Designing a minibinder against immunity protein 51 from Stackebrandtia

This site asks a binder to deal with several kinds of chemistry at once. Hydrophobic side chains on the target's strands lie among serines, a glycine-rich loop and charges of both signs, and a partner has to cover the greasy parts while accommodating the polar ones. The target is immunity protein 51 of a polymorphic toxin system from Stackebrandtia, possibly a single domain of it. All structures and changes in binding described here come from computation, with nothing measured.

Target sequence: MTDTSQNKGFTHVKMVTGGHGSSIILSAGGPADAHLAGVFAEFGLEGSGYDWQSAVAGRLALDGTGVPDGVAFDSEAGMFCAYGSDTSGLLRIGAVVEGRLADAESLRAALTEVREKDLWAD

Starting binder, 90 residues: MKKFTVKSDGEEYNVTVAENPMGALKVHVYRASTGKLAQSLRLYEFDKKLSMYAAGPDEISKSTAEAVVKETIKRYGLKVKEILYSDFYQ

Co-folded model of the target and the binder:
Amino acid sequence: MTDTSQNKGFTHVKMVTGGHGSSIILSAGGPADAHLAGVFAEFGLEGSGYDWQSAVAGRLALDGTGVPDGVAFDSEAGMFCAYGSDTSGLLRIGAVVEGRLADAESLRAALTEVREKDLWAD
Amino acid sequence: MKKFTVKSDGEEYNVTVAENPMGALKVHVYRASTGKLAQSLRLYEFDKKLSMYAAGPDEISKSTAEAVVKETIKRYGLKVKEILYSDFYQ
């Protein structure tokens, strides 16, 4: 039996469930986000995991929300990572990432918000 | 943080392993010859299973990644019955 219910809405994002909570991860700079490199470059960015973290913050700000309670970040240059005990909050973070993967204009809008509001991760 | 070396594919790698607050292991594999990062790995342990996820730059072989993971299991004393590799390695 496979547990595909958590991942049916995710094409590239992985949700990993463990004994201490869950993580949302995306490998940055690989095949999944290669088509977006130009968008990140418009902002002087390489499209790192930190840059994806910034993009998430920007989209949440556009949505009128913030990072869900119980969610923290542990990104690195090659990987976006959000983790915590708030499963519904993490599913929302995963959907935000997938939405930007699917829509370059929405990624640009998120990064524009980051620049306007100074929401850079690192 | 734990540090060790692995020799694989005729090359030596320096490996560092750290934990995040959730207990996931963050593994960084460096070519000893250049000091440059060759692979980033994340390891998640649950119920005697170890899931491995990889992030760029993707410059090590599967056999090297396996050697790194097995040494990490040994060094952390993890009780693992199954290793679930990500789709990084087809």

At the start, the binder's Lys26, His28, Ser40 and Arg42 face the target's acidic Asp74 and Glu76. Binder Tyr44 and Tyr53 lie over the strands carrying target Val16, while binder Pro21 and Met22 meet target Tyr83. Each variant is built on the baseline, the best design so far, and compared with it. Substitutions are always in the binder.

Changing alanine 24 to valine, in strand 3, sends computed binding sharply down. The alanine has no steady contact with the target, and the variant yields no reliable model of the complex, so contacts cannot explain the drop. The starting design remains the baseline.

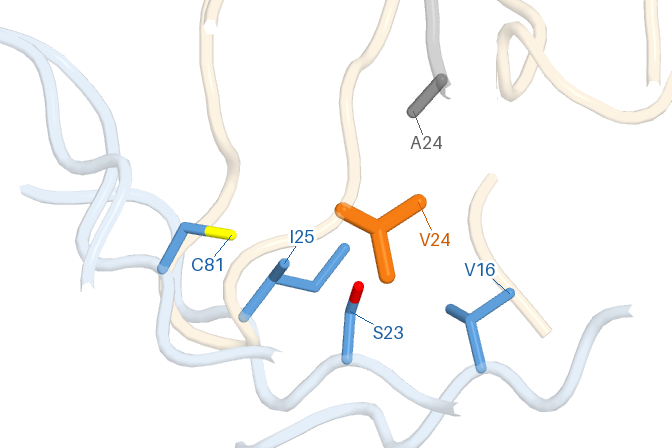
Alanine 24 to valine, overlaid on the earlier design's pose near target Val16, Ser23, Ile25 and Cys81, with the old side chain gray, the new one orange and target residues blue. Throughout, dashed lines are the polar contacts of just the one model drawn; the text follows the consensus of the predictions, so the two can differ.

With leucine 50 to isoleucine and serine 86 to aspartate together, computed binding goes up. Neither position, in strand 5 and a loop respectively, holds a lasting contact before or after, and the salt bridge from binder Asp87 to target Lys14 disappears. Isoleucine's branched side chain generally suits strands, but the contacts offer no explanation and neither substitution can be credited alone. Both enter the baseline.

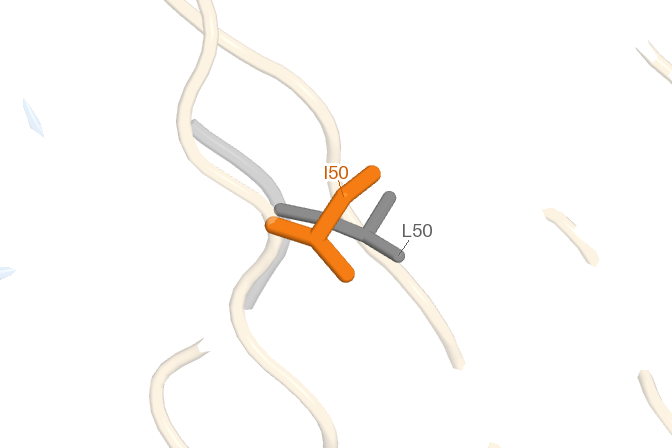
Leucine 50 to isoleucine, with no target residue close enough to draw.

Alanine 18 to glutamate leaves computed binding about level. This strand 2 position does not engage the target with either side chain, so the added charge seems to have nothing to act on. Alanine stays.

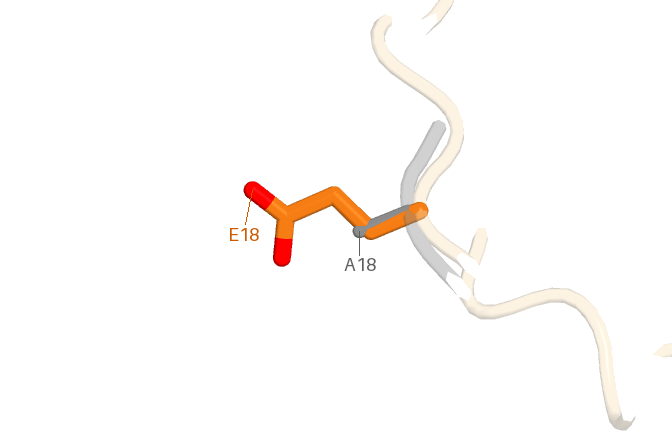
Alanine 18 to glutamate, with no target residue within drawing range.

Pairing phenylalanine 46 to aspartate with tyrosine 53 to arginine brings computed binding down steeply. Position 46, in strand 4, only grazes target Thr17 and Gly18 in either form. In strand 5, however, Tyr53 rests against target Lys14, Val16 and Ile25, and arginine trades that packing for a positive charge close to Lys14. Lost packing and repulsion are plausible causes, though the aspartate may contribute. A new backbone hydrogen bond from binder Glu45 to target Gly19 does not compensate, and the pair is dropped.

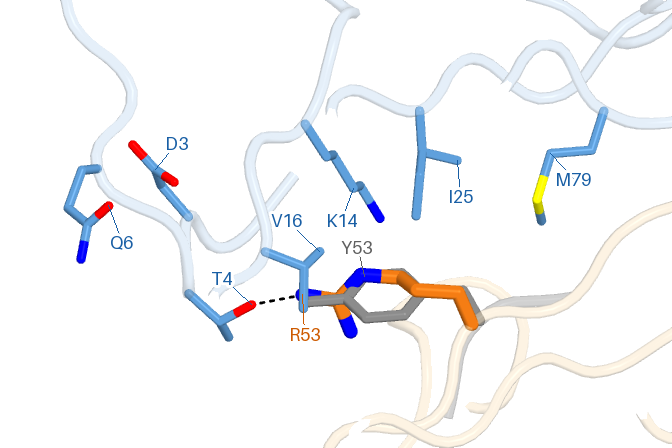
Tyrosine 53 to arginine, with nearby target residues including Lys14, Val16, Ile25 and Met79.

The next variant combines serine 40 to asparagine with alanine 54 to tyrosine, and computed binding falls. Asparagine, in strand 4, keeps serine's hydrogen bond to target Glu76 and also packs against it. Position 54, in strand 5, keeps its backbone hydrogen bond to target Ser27. Binder Tyr44 and Phe46 even gain packing on target Ile25 and Thr4, respectively, so the contacts leave the loss unexplained. Neither substitution is kept.

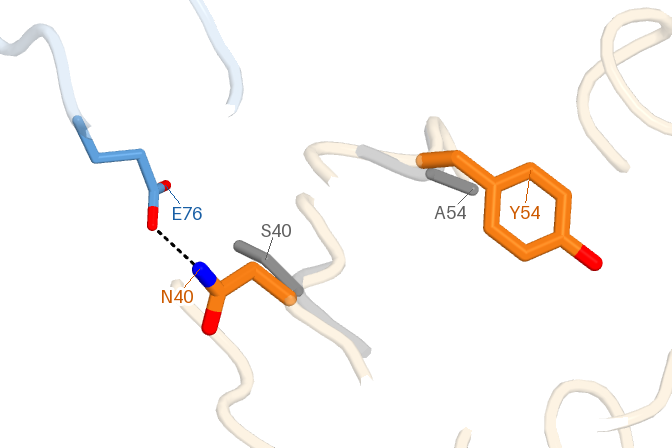
Alanine 54 to tyrosine and serine 40 to asparagine, shown with target Glu76.

Serine 33 to lysine makes no appreciable difference to computed binding. Both side chains sit in a loop without settling against the target, which probably accounts for the indifference. The baseline is unchanged.

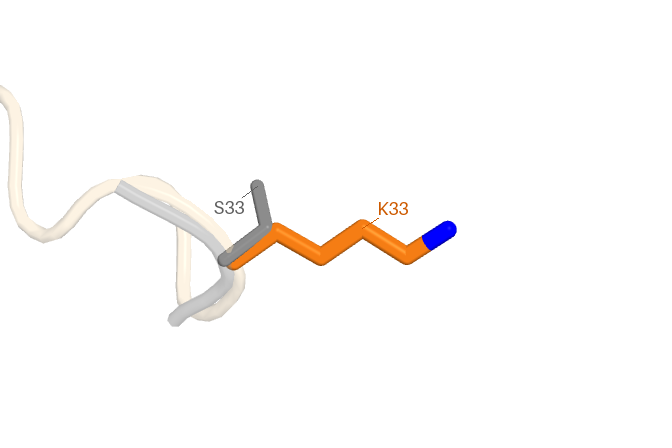
Serine 33 to lysine, with no target residue near enough to show.

Alanine 24 to valine comes up again, now alongside Ile50 and Asp86, and computed binding rises. Valine makes no steady target contact, and the only addition is binder Phe46 packing on target Thr4. The same substitution did very badly in the starting design, so its effect may depend on the surrounding sequence, or may reflect uncertainty in the prediction. Val24 is carried forward.

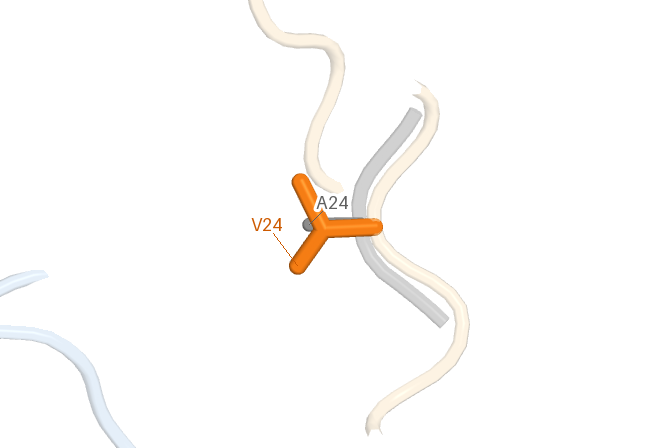
Alanine 24 to valine, with no target residue close enough to appear.

When histidine 28 to tyrosine accompanies arginine 42 to phenylalanine, computed binding goes far down. In the baseline, His28 in strand 3 hydrogen-bonds to target Glu76. Arg42 in strand 4 forms salt bridges with target Asp74 and Glu76, hydrogen-bonds to the Asp74 backbone and lies against Met79. No dependable bound arrangement emerges for the variant. Phenylalanine cannot supply arginine's charge or hydrogen bonding, a likely cost, but the two substitutions are not separated here. Both are discarded.

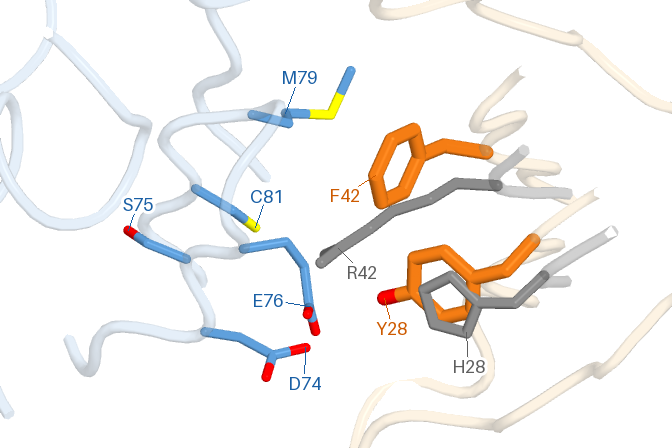
Arginine 42 to phenylalanine and histidine 28 to tyrosine, near target Asp74, Glu76 and Met79.

Tyrosine 53 to asparagine, made alone, causes a large fall in computed binding. The tyrosine covers target Lys14, Val16 and Ile25 and, in this baseline, hydrogen-bonds to Ser5. The variant cannot be placed on the target with confidence. Asparagine is short and polar, so the result suggests that this patch needs a broad hydrophobic surface, which also fits the earlier variant containing arginine. Tyr53 stays.

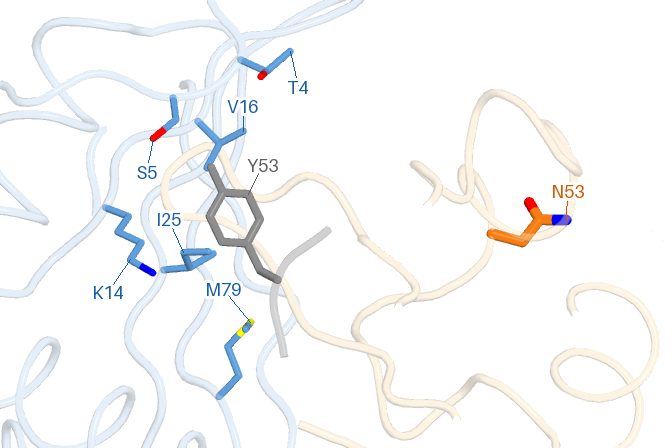
Tyrosine 53 to asparagine, overlaid on the earlier design's pose near target Ser5, Lys14, Val16 and Ile25.

For lysine 48 to glycine with alanine 54 to valine, computed binding goes up. Loop position 48 has no regular partner on the target, and valine preserves the backbone hydrogen bond to target Ser27. Binder Ala55 gains packing on target Glu76, while the His28 hydrogen bond to Glu76 and the Phe46 contact with target Thr4 are lost. Glycine can ease a turn and valine favors strands, so the benefit might lie in the binder's own shape, though neither is tested alone. Both join the baseline.

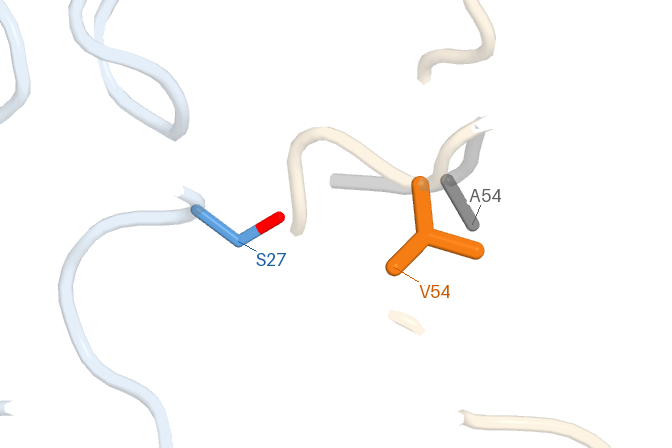
Alanine 54 to valine, shown with target Ser27.

Histidine 28 to tyrosine together with valine 54 to methionine lowers computed binding. Position 28 merely brushes target Glu76 with either ring, and the backbone bond from position 54 to target Ser27 survives. These contacts do not account for the decline. Methionine may support the strand less well than valine, but the tyrosine could equally be responsible. The baseline keeps His28 and Val54.

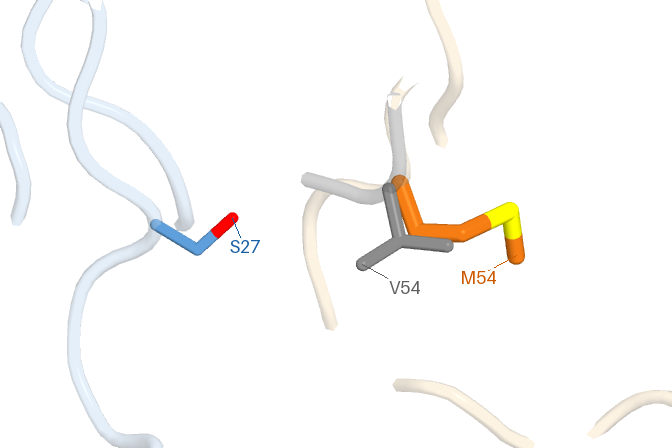
Valine 54 to methionine, shown with target Ser27.

Computed binding holds roughly steady with lysine 49 to arginine. The lysine, in strand 5, just reaches target Thr4, whereas arginine packs against target Met1. Chain ends are often mobile, which may be why this contact is worth little. Lysine is retained.

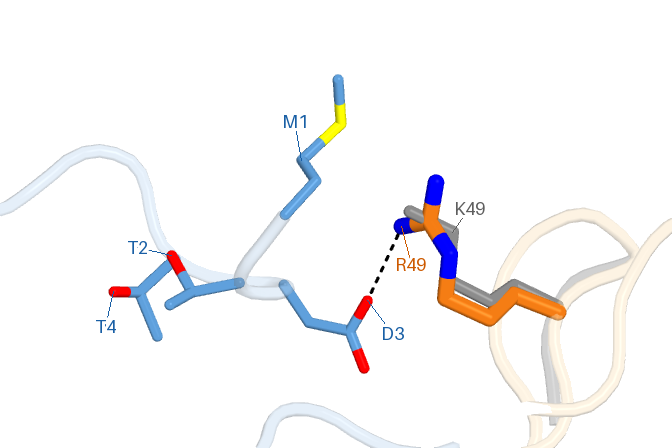
Lysine 49 to arginine beside target Met1, Thr2, Asp3 and Thr4.

Methionine 22 to isoleucine raises computed binding. Both residues at this loop position make a backbone hydrogen bond with target His20 and pack on target Gly21 and Tyr83. Isoleucine gives up contact with target Ser22 and packs on His20 instead. Its compact, less flexible side chain may fit better between the glycine-rich loop and the tyrosine ring. Ile22 becomes part of the baseline.

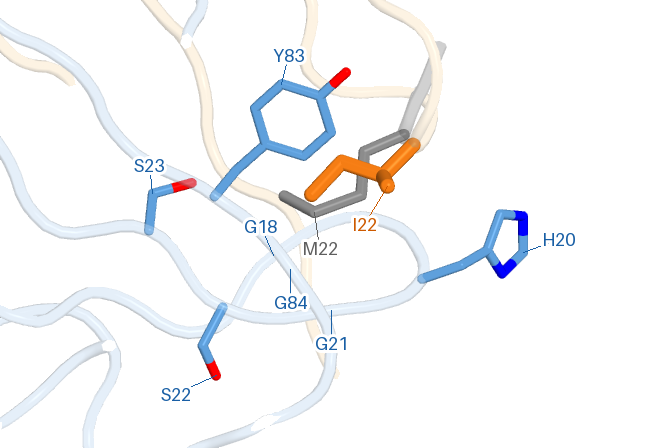
Methionine 22 to isoleucine, with target residues including His20, Gly21, Ser22 and Tyr83.

Lysine 49 to glutamine barely moves computed binding. In the current baseline the lysine lies against target Met1, and glutamine loses that contact along with the positive charge. As with arginine, the result suggests that little depends on this edge of the interface. The substitution is not adopted.

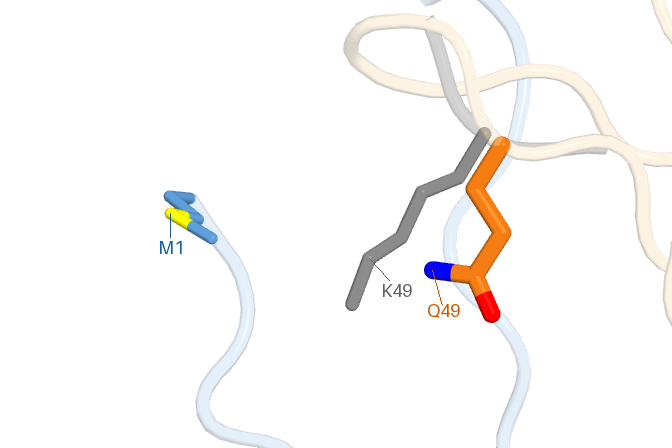
Lysine 49 to glutamine, shown with target Met1.

With isoleucine 22 to tyrosine, computed binding goes down. Tyrosine keeps the backbone bond to target His20 and the packing on Tyr83, and it reaches target Asp74 for a hydrogen bond and further packing. However, it no longer packs on His20 or Gly21. Binder Pro21 also loses target Tyr83, binder Lys26 loses its packing on Asp74, and the backbone bond between binder Glu45 and target Gly19 is gone. The larger ring appears to disturb its neighbors more than its new bond is worth, and isoleucine stays.

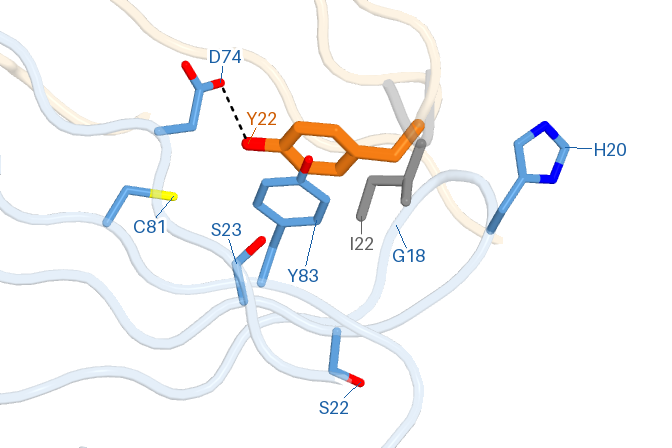
Isoleucine 22 to tyrosine, with target residues including His20, Asp74 and Tyr83.

Arginine 42 to glutamate drives computed binding sharply down. Packing on target Met79 remains, but the salt bridges and the hydrogen bond to the target's backbone give way to a negative charge beside Asp74 and Glu76. Binder Lys26 picks up a salt bridge to Glu76 and a hydrogen bond to the Asp74 backbone, without rescuing the variant, while binder Tyr44 and Phe46 lose some packing. This single substitution supports the inference that the acidic patch needs a positive partner at position 42. Arginine is kept.

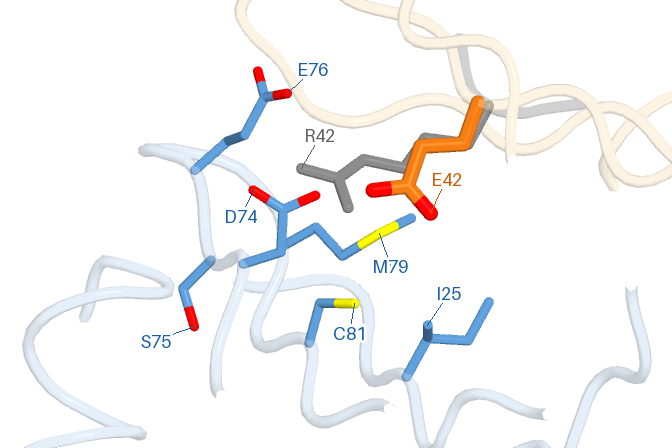
Arginine 42 to glutamate, with target residues including Asp74, Glu76 and Met79.

Combining asparagine 20 to arginine with glycine 23 to tyrosine produces a large drop in computed binding. Binder Asn20, in strand 2, hydrogen-bonds to target Asp74, which arginine hardly reaches despite its complementary charge. At position 23, in strand 3, glycine only skims target Gly19, whereas tyrosine packs on target His20 and Gly21 and hydrogen-bonds to Ser23. Meanwhile binder Ile22 loses its backbone bond to His20 and its packing on Gly21, and binder Pro21 leaves target Tyr83. The ring may crowd this loop, but the blame cannot be divided between the substitutions. Neither is kept.

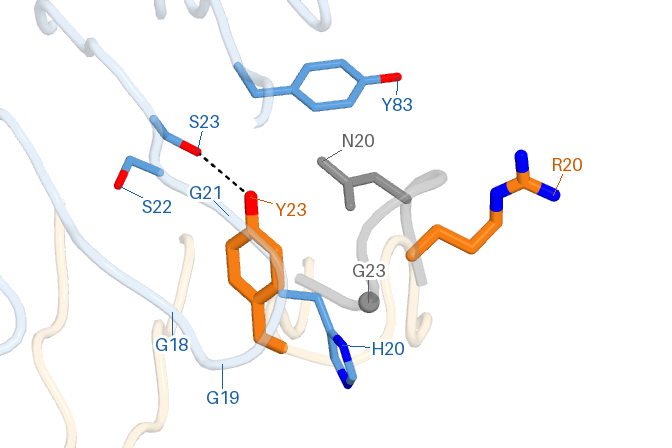
Glycine 23 to tyrosine and asparagine 20 to arginine, with target residues including His20, Gly21, Ser23 and Tyr83.

The best design overall is the baseline reached with isoleucine 22. It differs from the start at Ile22, Val24, Gly48, Ile50, Val54 and Asp86. Its computed binding is far above the starting design's, and its interface is predicted with confidence.

Final binder: MKKFTVKSDGEEYNVTVAENPIGVLKVHVYRASTGKLAQSLRLYEFDGKISMYVAGPDEISKSTAEAVVKETIKRYGLKVKEILYDDFYQ

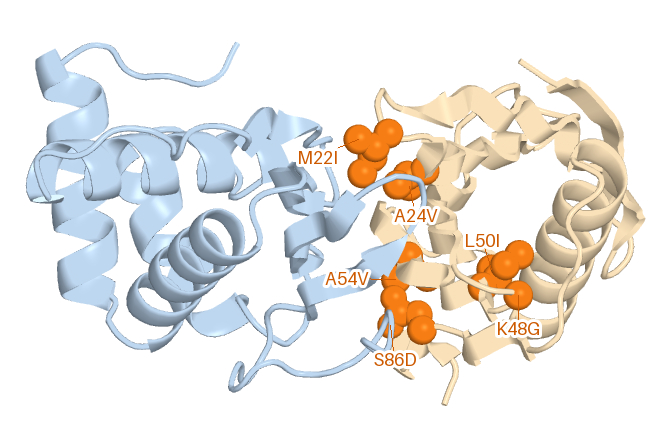
The final complex, with the target pale blue, the binder pale orange and side chains that differ from the start as orange spheres.

The predictions favor a binder that meets the target's Asp74 and Glu76 with arginine at position 42, surrounded in the model by Asn20, Lys26 and Ser40. They favor a broad aromatic side chain at binder position 53, where tyrosine covers target Lys14, Val16 and Ile25, with binder Tyr44 also lying over this patch, though it was never varied. At position 22, a compact hydrophobic residue suits the space by target His20, Gly21 and Tyr83, with isoleucine preferred to methionine and tyrosine. Position 54 bonds to target Ser27 through its backbone. Valine there belongs to an improved pair, while tyrosine and methionine appear only in pairs with lower computed binding. Binder positions 18, 33 and 49 tolerate the changes tried.

The predictions argue against a negative charge at binder position 42, a short polar residue at 53 and a bulky ring at 22. With less certainty, they also disfavor losing the charge at 42, placing a positive one at 53 beside target Lys14, and enlarging Gly23. Extra contacts are no guarantee of stronger predicted binding, particularly when they displace existing packing and backbone hydrogen bonds.